Side-chain choices in a minibinder against a Freyavirus AP2/ERF domain-containing protein

A helical tryptophan stood out on the surface of the target, an AP2/ERF domain-containing protein from Freyavirus, offering its broad ring amid a mixture of aromatic and charged side chains. A 68-residue minibinder was modelled against this site. All structures and binding effects described here came from computation rather than measurement.

Target sequence: MYLNDIIMVVLKDLGIEKTKSGHKKRFVIAKCECGNDFKVALNSIKSGNTKSCGCGSHRKKPLTSYKLYWVLQNMKTRCYNQNREFYYLYGGRGVKICKTWLDDPMSFIQWSLDNGYKKGLYIDRINPNKNYSPKNCRYVDASLNAINTRLLQSNNNSGYRGVSKHVTKLGVIRWRSRISYKNKVISLGVYNTKQAAGLAYNNYIDLNNLEHPKNNIKK

Starting binder sequence: SLMEIYIKELERLENFLERLEKNFIENIPEFDKDFPGGYTDEEKIEIFQELLIEDRFEFRRRWASILQ

Predicted complex (target, then binder):
């Protein structure tokens, strides 16, 4: 599940306190949707009598109205929901989100806005083996290759210039390299990996001093 | 080979994300509780599609590390 309802989170139980009226009430520290921590009677949250820390009287924008809030929720699903497809690549490997961002979603939103977030950019971990945190995250362009990969499954596009999927009669996947120059298509061979086929394309360009853009071969 | 495993996993990811997207678009009212007021159906779809693109990007980054 990518998206979840937001409810007021109880952070700490302060126990039973006697009010000025003489009643006993259980008080907690709760996190408001605006990101503030505040003291409140537990039954006021449960009854729905208290829905905010008072921030609504100042016309603050609710947390869930930020697109970046949903970016954070998606990160949480990736790291903490064991039922998510491909959990094994993130939470299943121990990738977590730093406590500050988990405890205070507005801190993530503010960090993002201060650290290069713009529409069309995506969060990226600098070291993919470390957690999501201010020191290990940045915003980057979605590569055209990432978008084209969805289309490649339909069109056998490899993400490398001149490289296409070739399936042998025995069902073995191979990768054909071809280059187009002055309206001629030149076969550069069939390779076991798309990286090797992409490198063959680059090598042909270099050996023949052609001006074609080269592939960036991912190791 | 590790590259063959990656290609197979990428195909599985793309199939999974396409099913999620179709399910979301066909059933927006069931997901409406995750979107507070102020979003049109078009905006909800756009947000969801951006999250799917993010998942593709993170998947490719993780595998770039594995293949290194």
């Amino acid at each position: 599940m990518y998206l979840n309802d937001i409810i007021m989170v109880v952070l700490k139980d302060l126990g039973i306190e006697k009010t000025k009226s003489g009643h006993k009430k259980r008080f907690v520290i709760a996190k408001c949707e605006c990101g503030n921590d505040f003291k409140v009677a537990l039954n006021s949250i449960k009854s729905g009598n208290t829905k905010s820390c008072g921030c609504g009287s100042h016309r603050k924008k609710p947390l869930t109205s930020y697109k970046l809030y949903w970016v954070l929720q998606n990160m949480k699903t990736r790291c903490y929901n064991q039922n998510r497809e491909f959990y094994y690549l993130y939470g299943g490997r121990g990738v977590k989100i730093c406590k500050t961002w988990l405890d205070d979603p507005m801190s993530f939103i503010q960090w993002s806005l201060d650290n290069g977030y713009k529409k069309g950019l995506y969060i990226d971990r600098i070291n993919p083996n470390k957690n999501y945190s201010p020191k290990n995250c940045r915003y980057v362009d979605a590569s055209l290759n990432a978008i084209n990969t969805r289309l490649l499954q339909s069109n056998n596009n490899s993400g490398y210039r001149g490289v296409s999927k070739h399936v042998t009669k025995l069902g073995v996947i191979r990768w054909r390299s071809r280059i187009s120059y002055k309206n001629k298509v030149i076969s550069l061979g069939v390779y076991n990996t798309k990286q090797a086929a992409g490198l063959a394309y680059n090598n042909y360009i270099d050996l023949n001093n052609l001006e074609h853009p080269k592939n960036n071969i991912k190791k | 080979s590790l590259m063959e495993i990656y290609i197979k996993e990428l195909e599985r990811l793309e199939n999974f994300l396409e099913r999620l997207e179709k399910n979301f678009i066909e059933n927006i009212p069931e997901f409406d509780k995750d979107f507070p007021g102020g979003y049109t159906d078009e905006e909800k779809i756009e947000i969801f599609q951006e999250l799917l693109i993010e998942d593709r990007f993170e998947f490719r980054r993780r595998w770039a590390s594995i293949l290194q």

The binder consisted of two helices joined by a loop. The first helix lay against target Glu85, Phe86 and Tyr88, the loop sat by the tryptophan, Trp70, and the second helix ran past target Arg78 toward Asp124 and Leu89. Each variant carried one mutation and was compared with the parent, the best design up to that point.

The I53W mutation enlarged a second-helix isoleucine that rested against target Tyr122. Once it was introduced, the predicted interaction persisted essentially unaltered, and the parent was kept. In a shifted pose, the tryptophan still touched Tyr122 and also reached target Leu144 and Asn183. There appeared to be room for a large ring, but little reward for it.

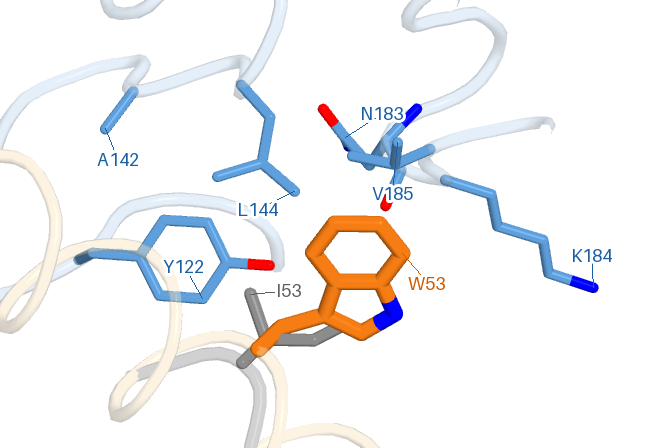
I53W, with the old side chain in gray, the new one in orange and target residues, including Tyr122, Leu144 and Asn183, in blue. Each close-up shows one of several predicted models, with close polar atoms joined by dashes; the text follows the consensus of the predictions, so the two can differ.

L51M replaced a second-helix leucine nestled against target Trp70, Val71 and Asn74. Computed affinity after the mutation was about unchanged, and leucine stayed. The pose shifted, with methionine touching Trp70 and Asn74 but no longer Val71. A flexible nonpolar chain of similar size seemed an adequate substitute.

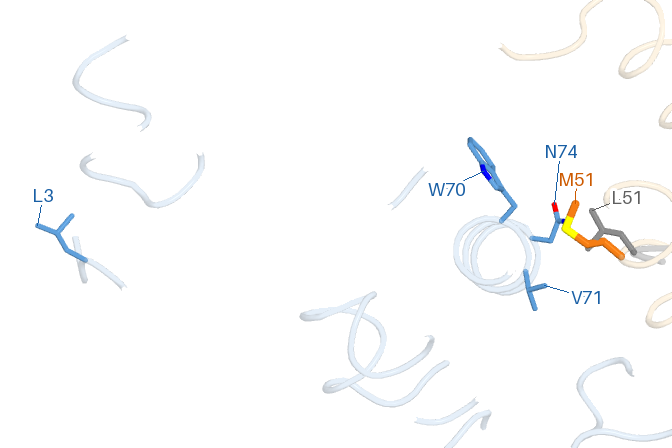
L51M beside target Trp70, Val71 and Asn74.

E58W put tryptophan in place of a second-helix glutamate that formed a salt bridge with target Arg125 and lay against Arg78 and Tyr90, close to the like charge of Asp124. This variant was predicted to leave the binder less able to bind the target and was set aside. No reliable pose emerged. Losing a negative charge between arginines, while adding bulk, was a plausible cause.

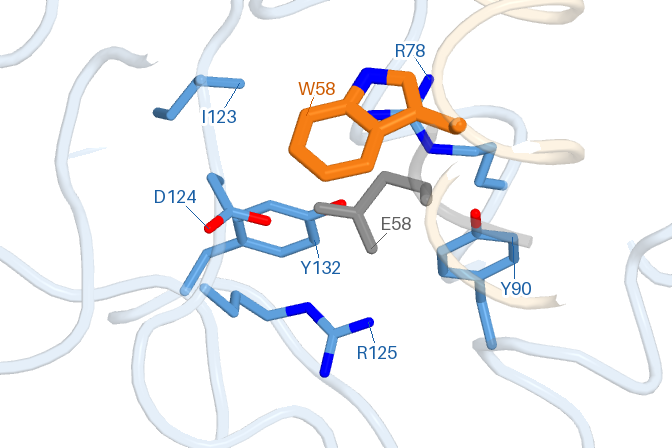
E58W among target Arg78, Tyr90, Asp124 and Arg125.

E58P changed the same glutamate, which also shared a backbone hydrogen bond with target Tyr90. By prediction, the variant probably bound less strongly, and it was dropped. Its placement was uncertain. Proline can disrupt a helix, but the simplest inference covering both replacements was that the glutamate itself mattered.

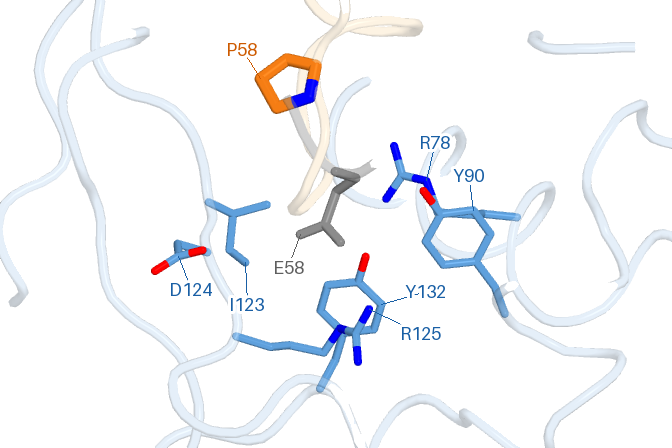
E58P laid onto the parent's pose, with target Arg78, Tyr90 and Arg125.

L52I exchanged a second-helix leucine that had no lasting target contact for its isomer. With the mutation in place, the modelled interaction remained about as strong, so the parent stood. Isoleucine made no steady contact either, although the binder shifted, its Phe16 gaining target Arg84 and its Phe57 leaving target Val140 and Ala142. Such gains and losses may have cancelled.

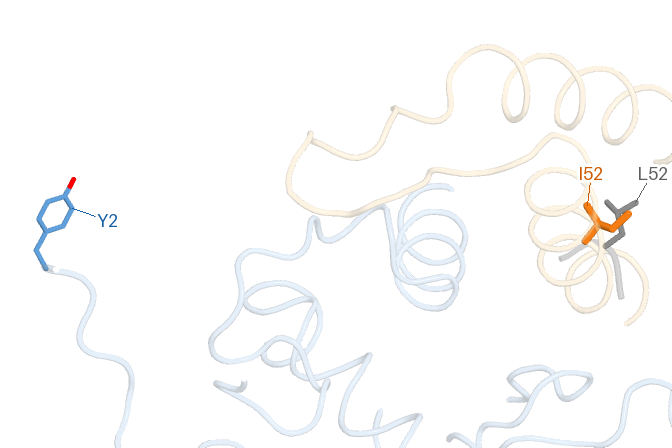
L52I shown with target Tyr2.

On the first helix, E9L substituted leucine for a glutamate that hydrogen-bonded to target Tyr88. Predicted affinity after E9L was reduced, and glutamate was retained. The variant could not be placed with confidence. A leucine side chain cannot accept a hydrogen bond from a tyrosine hydroxyl, which may explain the loss.

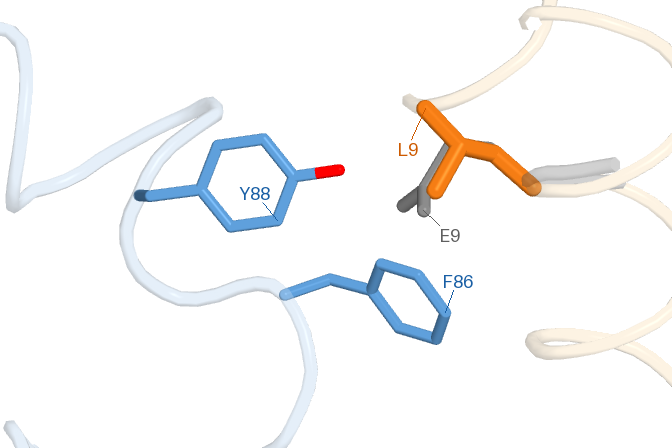
E9L overlaid on the parent's pose near target Phe86 and Tyr88.

E14W introduced a large ring at a first-helix glutamate with no consistent target partner. The binder was expected to be less able to bind as a result, and the mutation was not kept. No dependable pose was found, and the parent's contacts did not explain the decline.

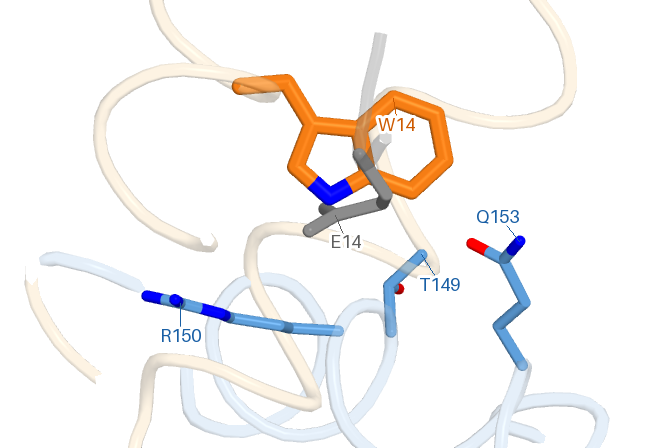
E14W on the parent's pose, with target Thr149, Arg150 and Gln153.

L17R placed a charge at a first-helix leucine that likewise made no steady contact with the target. The variant probably bound less strongly, according to the model, and leucine remained. Its binding arrangement was unresolved. The leucine may have helped hold the binder's helices together, although the target contacts offered no evidence on this.

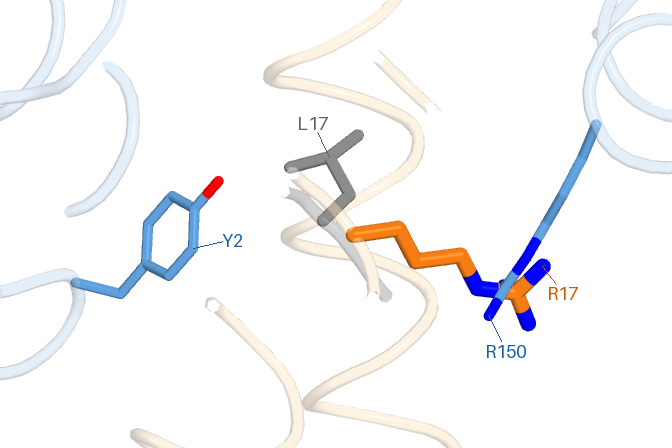
L17R superimposed on the parent's pose, with target Tyr2 and Arg150.

Toward the end of the second helix, R62I replaced an arginine that leaned on target Leu89 and Arg93, bringing positive charges close together. Once R62I was introduced, the predicted interaction strengthened greatly, and this variant became the parent. Isoleucine kept both neighbors and added target Tyr90 and Pro128. The pose also shifted, pairing binder Glu11 with target Arg176 and ending the close approach of binder Glu58 to target Asp124, while binder Glu54 lost contact with target Tyr122. The gain likely came from relieving charge repulsion and fitting a compact hydrophobic group against leucine, tyrosine and proline.

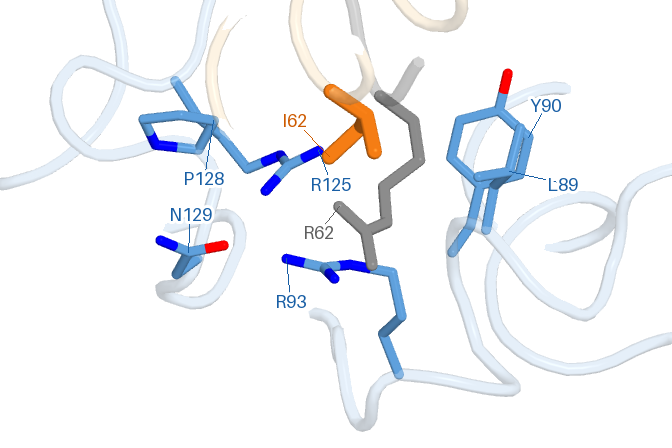
R62I among target Leu89, Tyr90, Arg93 and Pro128.

With Ile62 carried forward, R60L altered a second-helix arginine that only grazed target Ile147, Asn148, Ser180 and Val185. Modelled affinity after this mutation was sharply reduced, and the parent was kept. No trustworthy pose remained. Such light contacts did not account for so large an effect, but exchanging arginine for a hydrophobic residue was evidently no general recipe.

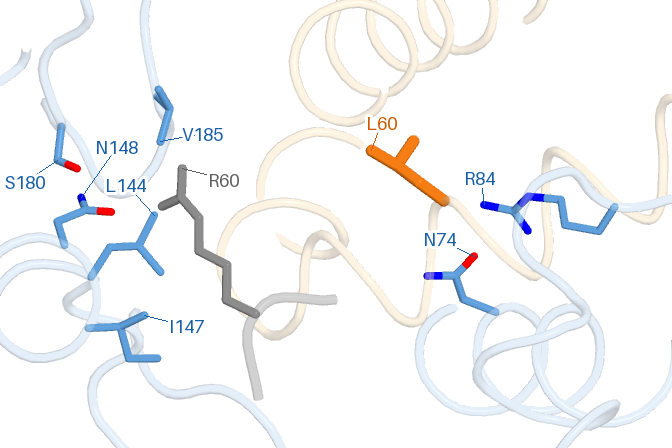
R60L laid onto the parent's pose near target Ile147, Asn148, Ser180 and Val185.

R56E reversed the charge of a second-helix arginine lying against target Lys184. The variant was predicted to leave the binder far less able to bind, and it was discarded. It had no well-defined placement. An acid might have seemed a natural partner for the lysine, so that contact did not explain the result.

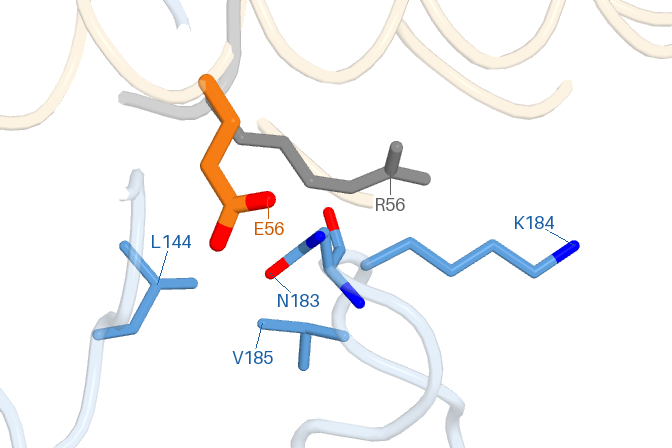
R56E on the parent's pose, with target Asn183, Lys184 and Val185.

R61G removed a second-helix side chain that formed a salt bridge with target Asp124, hydrogen-bonded to the backbone of target Arg125 and Ile126, and touched Pro128, though near the like charge of Arg138. The variant was computed to bind much less strongly, so arginine stayed. The complex could not be modelled reliably. Glycine presumably gave up that whole network and may also have loosened the helix.

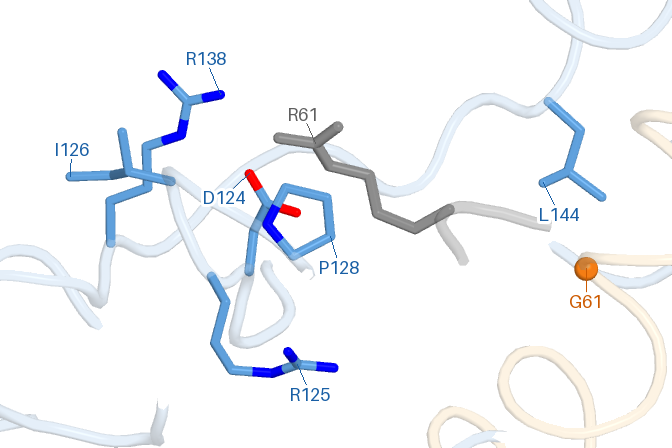
R61G overlaid on the parent's pose, with target Asp124, Arg125, Ile126 and Pro128.

E9R returned to the binder glutamate that hydrogen-bonded to target Tyr88, this time reversing its charge. Once it was made, the computed interaction weakened greatly, and the parent stood. No convincing pose was obtained. Arginine's side chain donates hydrogen bonds but, like leucine's, is no acceptor, so both variants suggested that Tyr88 favored an acceptor here.

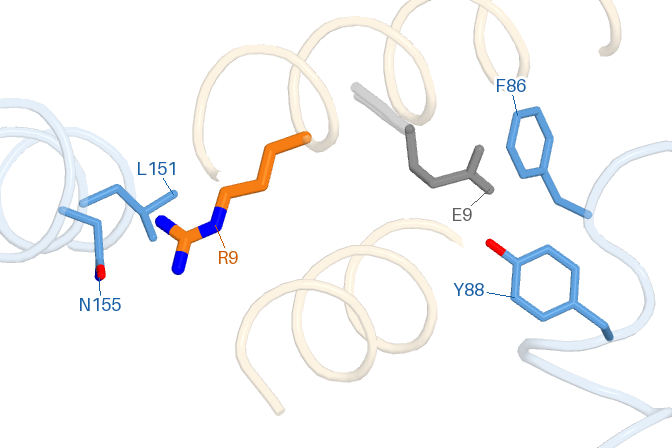
E9R on the parent's pose beside target Phe86 and Tyr88.

R56D placed a shorter acid at the binder arginine that rested on target Lys184. Expected affinity after R56D was much reduced, and the mutation was left behind. The pose was again uncertain. Both acids may have upset the charge balance of an already acidic helix, but neither variant separated the loss of arginine from the gain of negative charge.

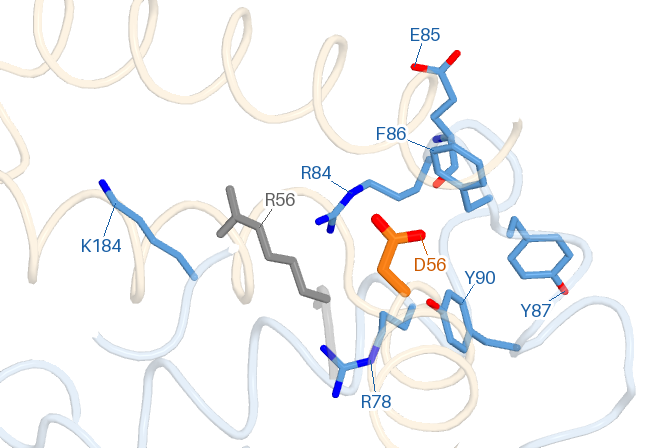
R56D laid onto the parent's pose, with target residues including Arg84, Glu85 and Lys184.

E54Q neutralized a second-helix glutamate that lay against target Arg78 and formed a salt bridge with it. The variant was predicted to leave the binder better able to bind, and it became the parent, now carrying E54Q/R62I. In a shifted pose, glutamine settled against target Tyr122 and hydrogen-bonded to the backbone of target Ile123, while binder Glu58 took over the bridge to Arg78. Some other contacts lapsed, including that of binder Glu11 with target Arg176. Unlike a carboxylate, an amide can donate a hydrogen bond, which may have secured the backbone contact without leaving Arg78 short of partners.

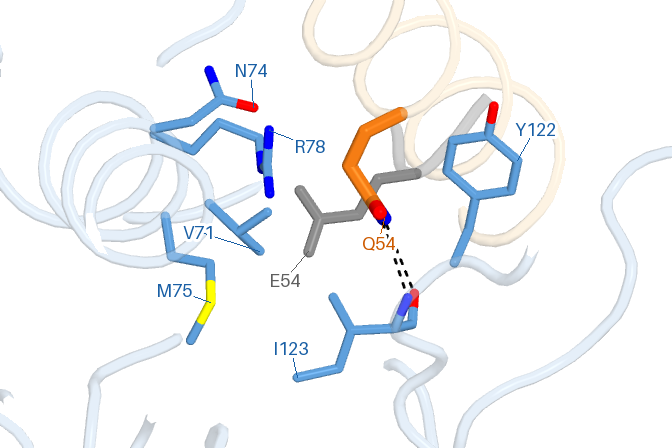
E54Q among target Asn74, Arg78, Tyr122 and Ile123.

I47W enlarged an isoleucine early in the second helix that touched target Lys67. By prediction, the variant probably bound about as strongly, and it was not adopted. Tryptophan spread across target Ser65, Tyr66, Lys67 and Trp70, but the pose moved: binder Phe31 gained contact with target Thr64 and Trp70, while binder Pro36 lost the former and Asp34 the latter. The ring seemed to redistribute packing without improving it.

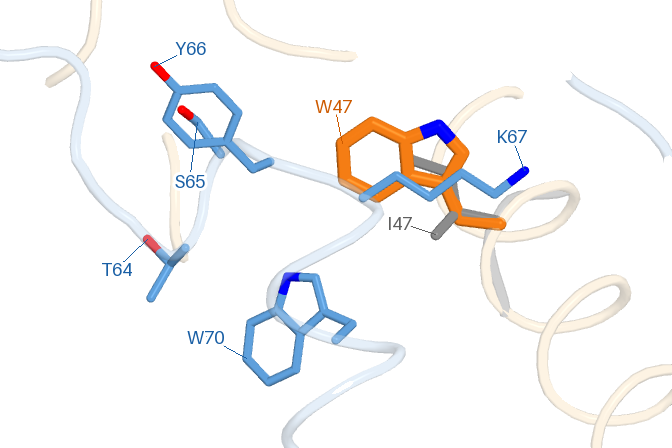
I47W, with the parent laid onto the new pose, beside target Ser65, Tyr66, Lys67 and Trp70.

F57K put lysine in place of a second-helix phenylalanine that covered target Asp124, Val140, Ala142 and Asn145. Once it was introduced, the modelled interaction weakened, and phenylalanine was retained. The pose shifted, and lysine formed a salt bridge with Asp124 and a hydrogen bond to the backbone of target Ile123. These polar contacts apparently did not repay the loss of the ring's packing.

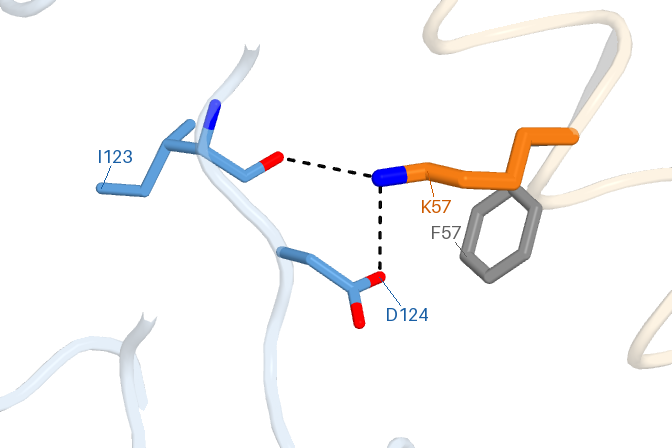
F57K, with the parent laid onto the new pose, beside target Ile123 and Asp124.

The best design overall was therefore E54Q/R62I, which had a confidently modelled interface and was predicted to bind far better than the start.

Final binder sequence: SLMEIYIKELERLENFLERLEKNFIENIPEFDKDFPGGYTDEEKIEIFQELLIQDRFEFRRIWASILQ

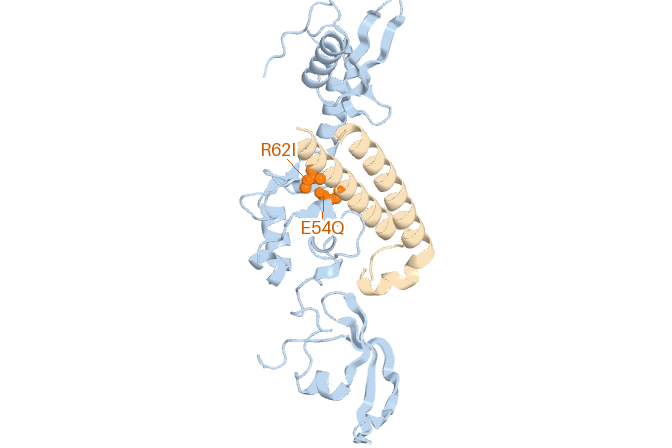
The whole final complex, with the target in pale blue, the binder in pale orange and the E54Q/R62I side chains as orange spheres.

The predictions favored a binder whose second helix carried most of the interface. They preferred a compact hydrophobic residue at position 62, against target Leu89, Tyr90 and Pro128, and a nonpolar ring at 57, over target Val140 and Ala142. Among the polar positions, they favored a neutral amide at 54 for the backbone of target Ile123, glutamate at 58 for target Arg78 and Arg125, and arginine at 61 for target Asp124 and the adjoining backbone. On the first helix, position 9 appeared to need a hydrogen-bond acceptor for target Tyr88. Binder Asp55 also paired with target Arg78 and Arg84, and binder Leu13, Phe16 and Phe59 gathered around target Phe86, though none of these was varied.

The predictions disfavored a positive charge beside target Arg93, a salt bridge bought at the cost of aromatic packing, and proline or glycine in place of the second helix's charged contacts. Extra bulk at binder positions 47 and 53 brought no clear benefit, nor did conservative exchanges at 51 and 52. They also favored keeping binder Glu14, Leu17, Arg56 and Arg60, whose slight or absent target contacts did not make them safe to replace.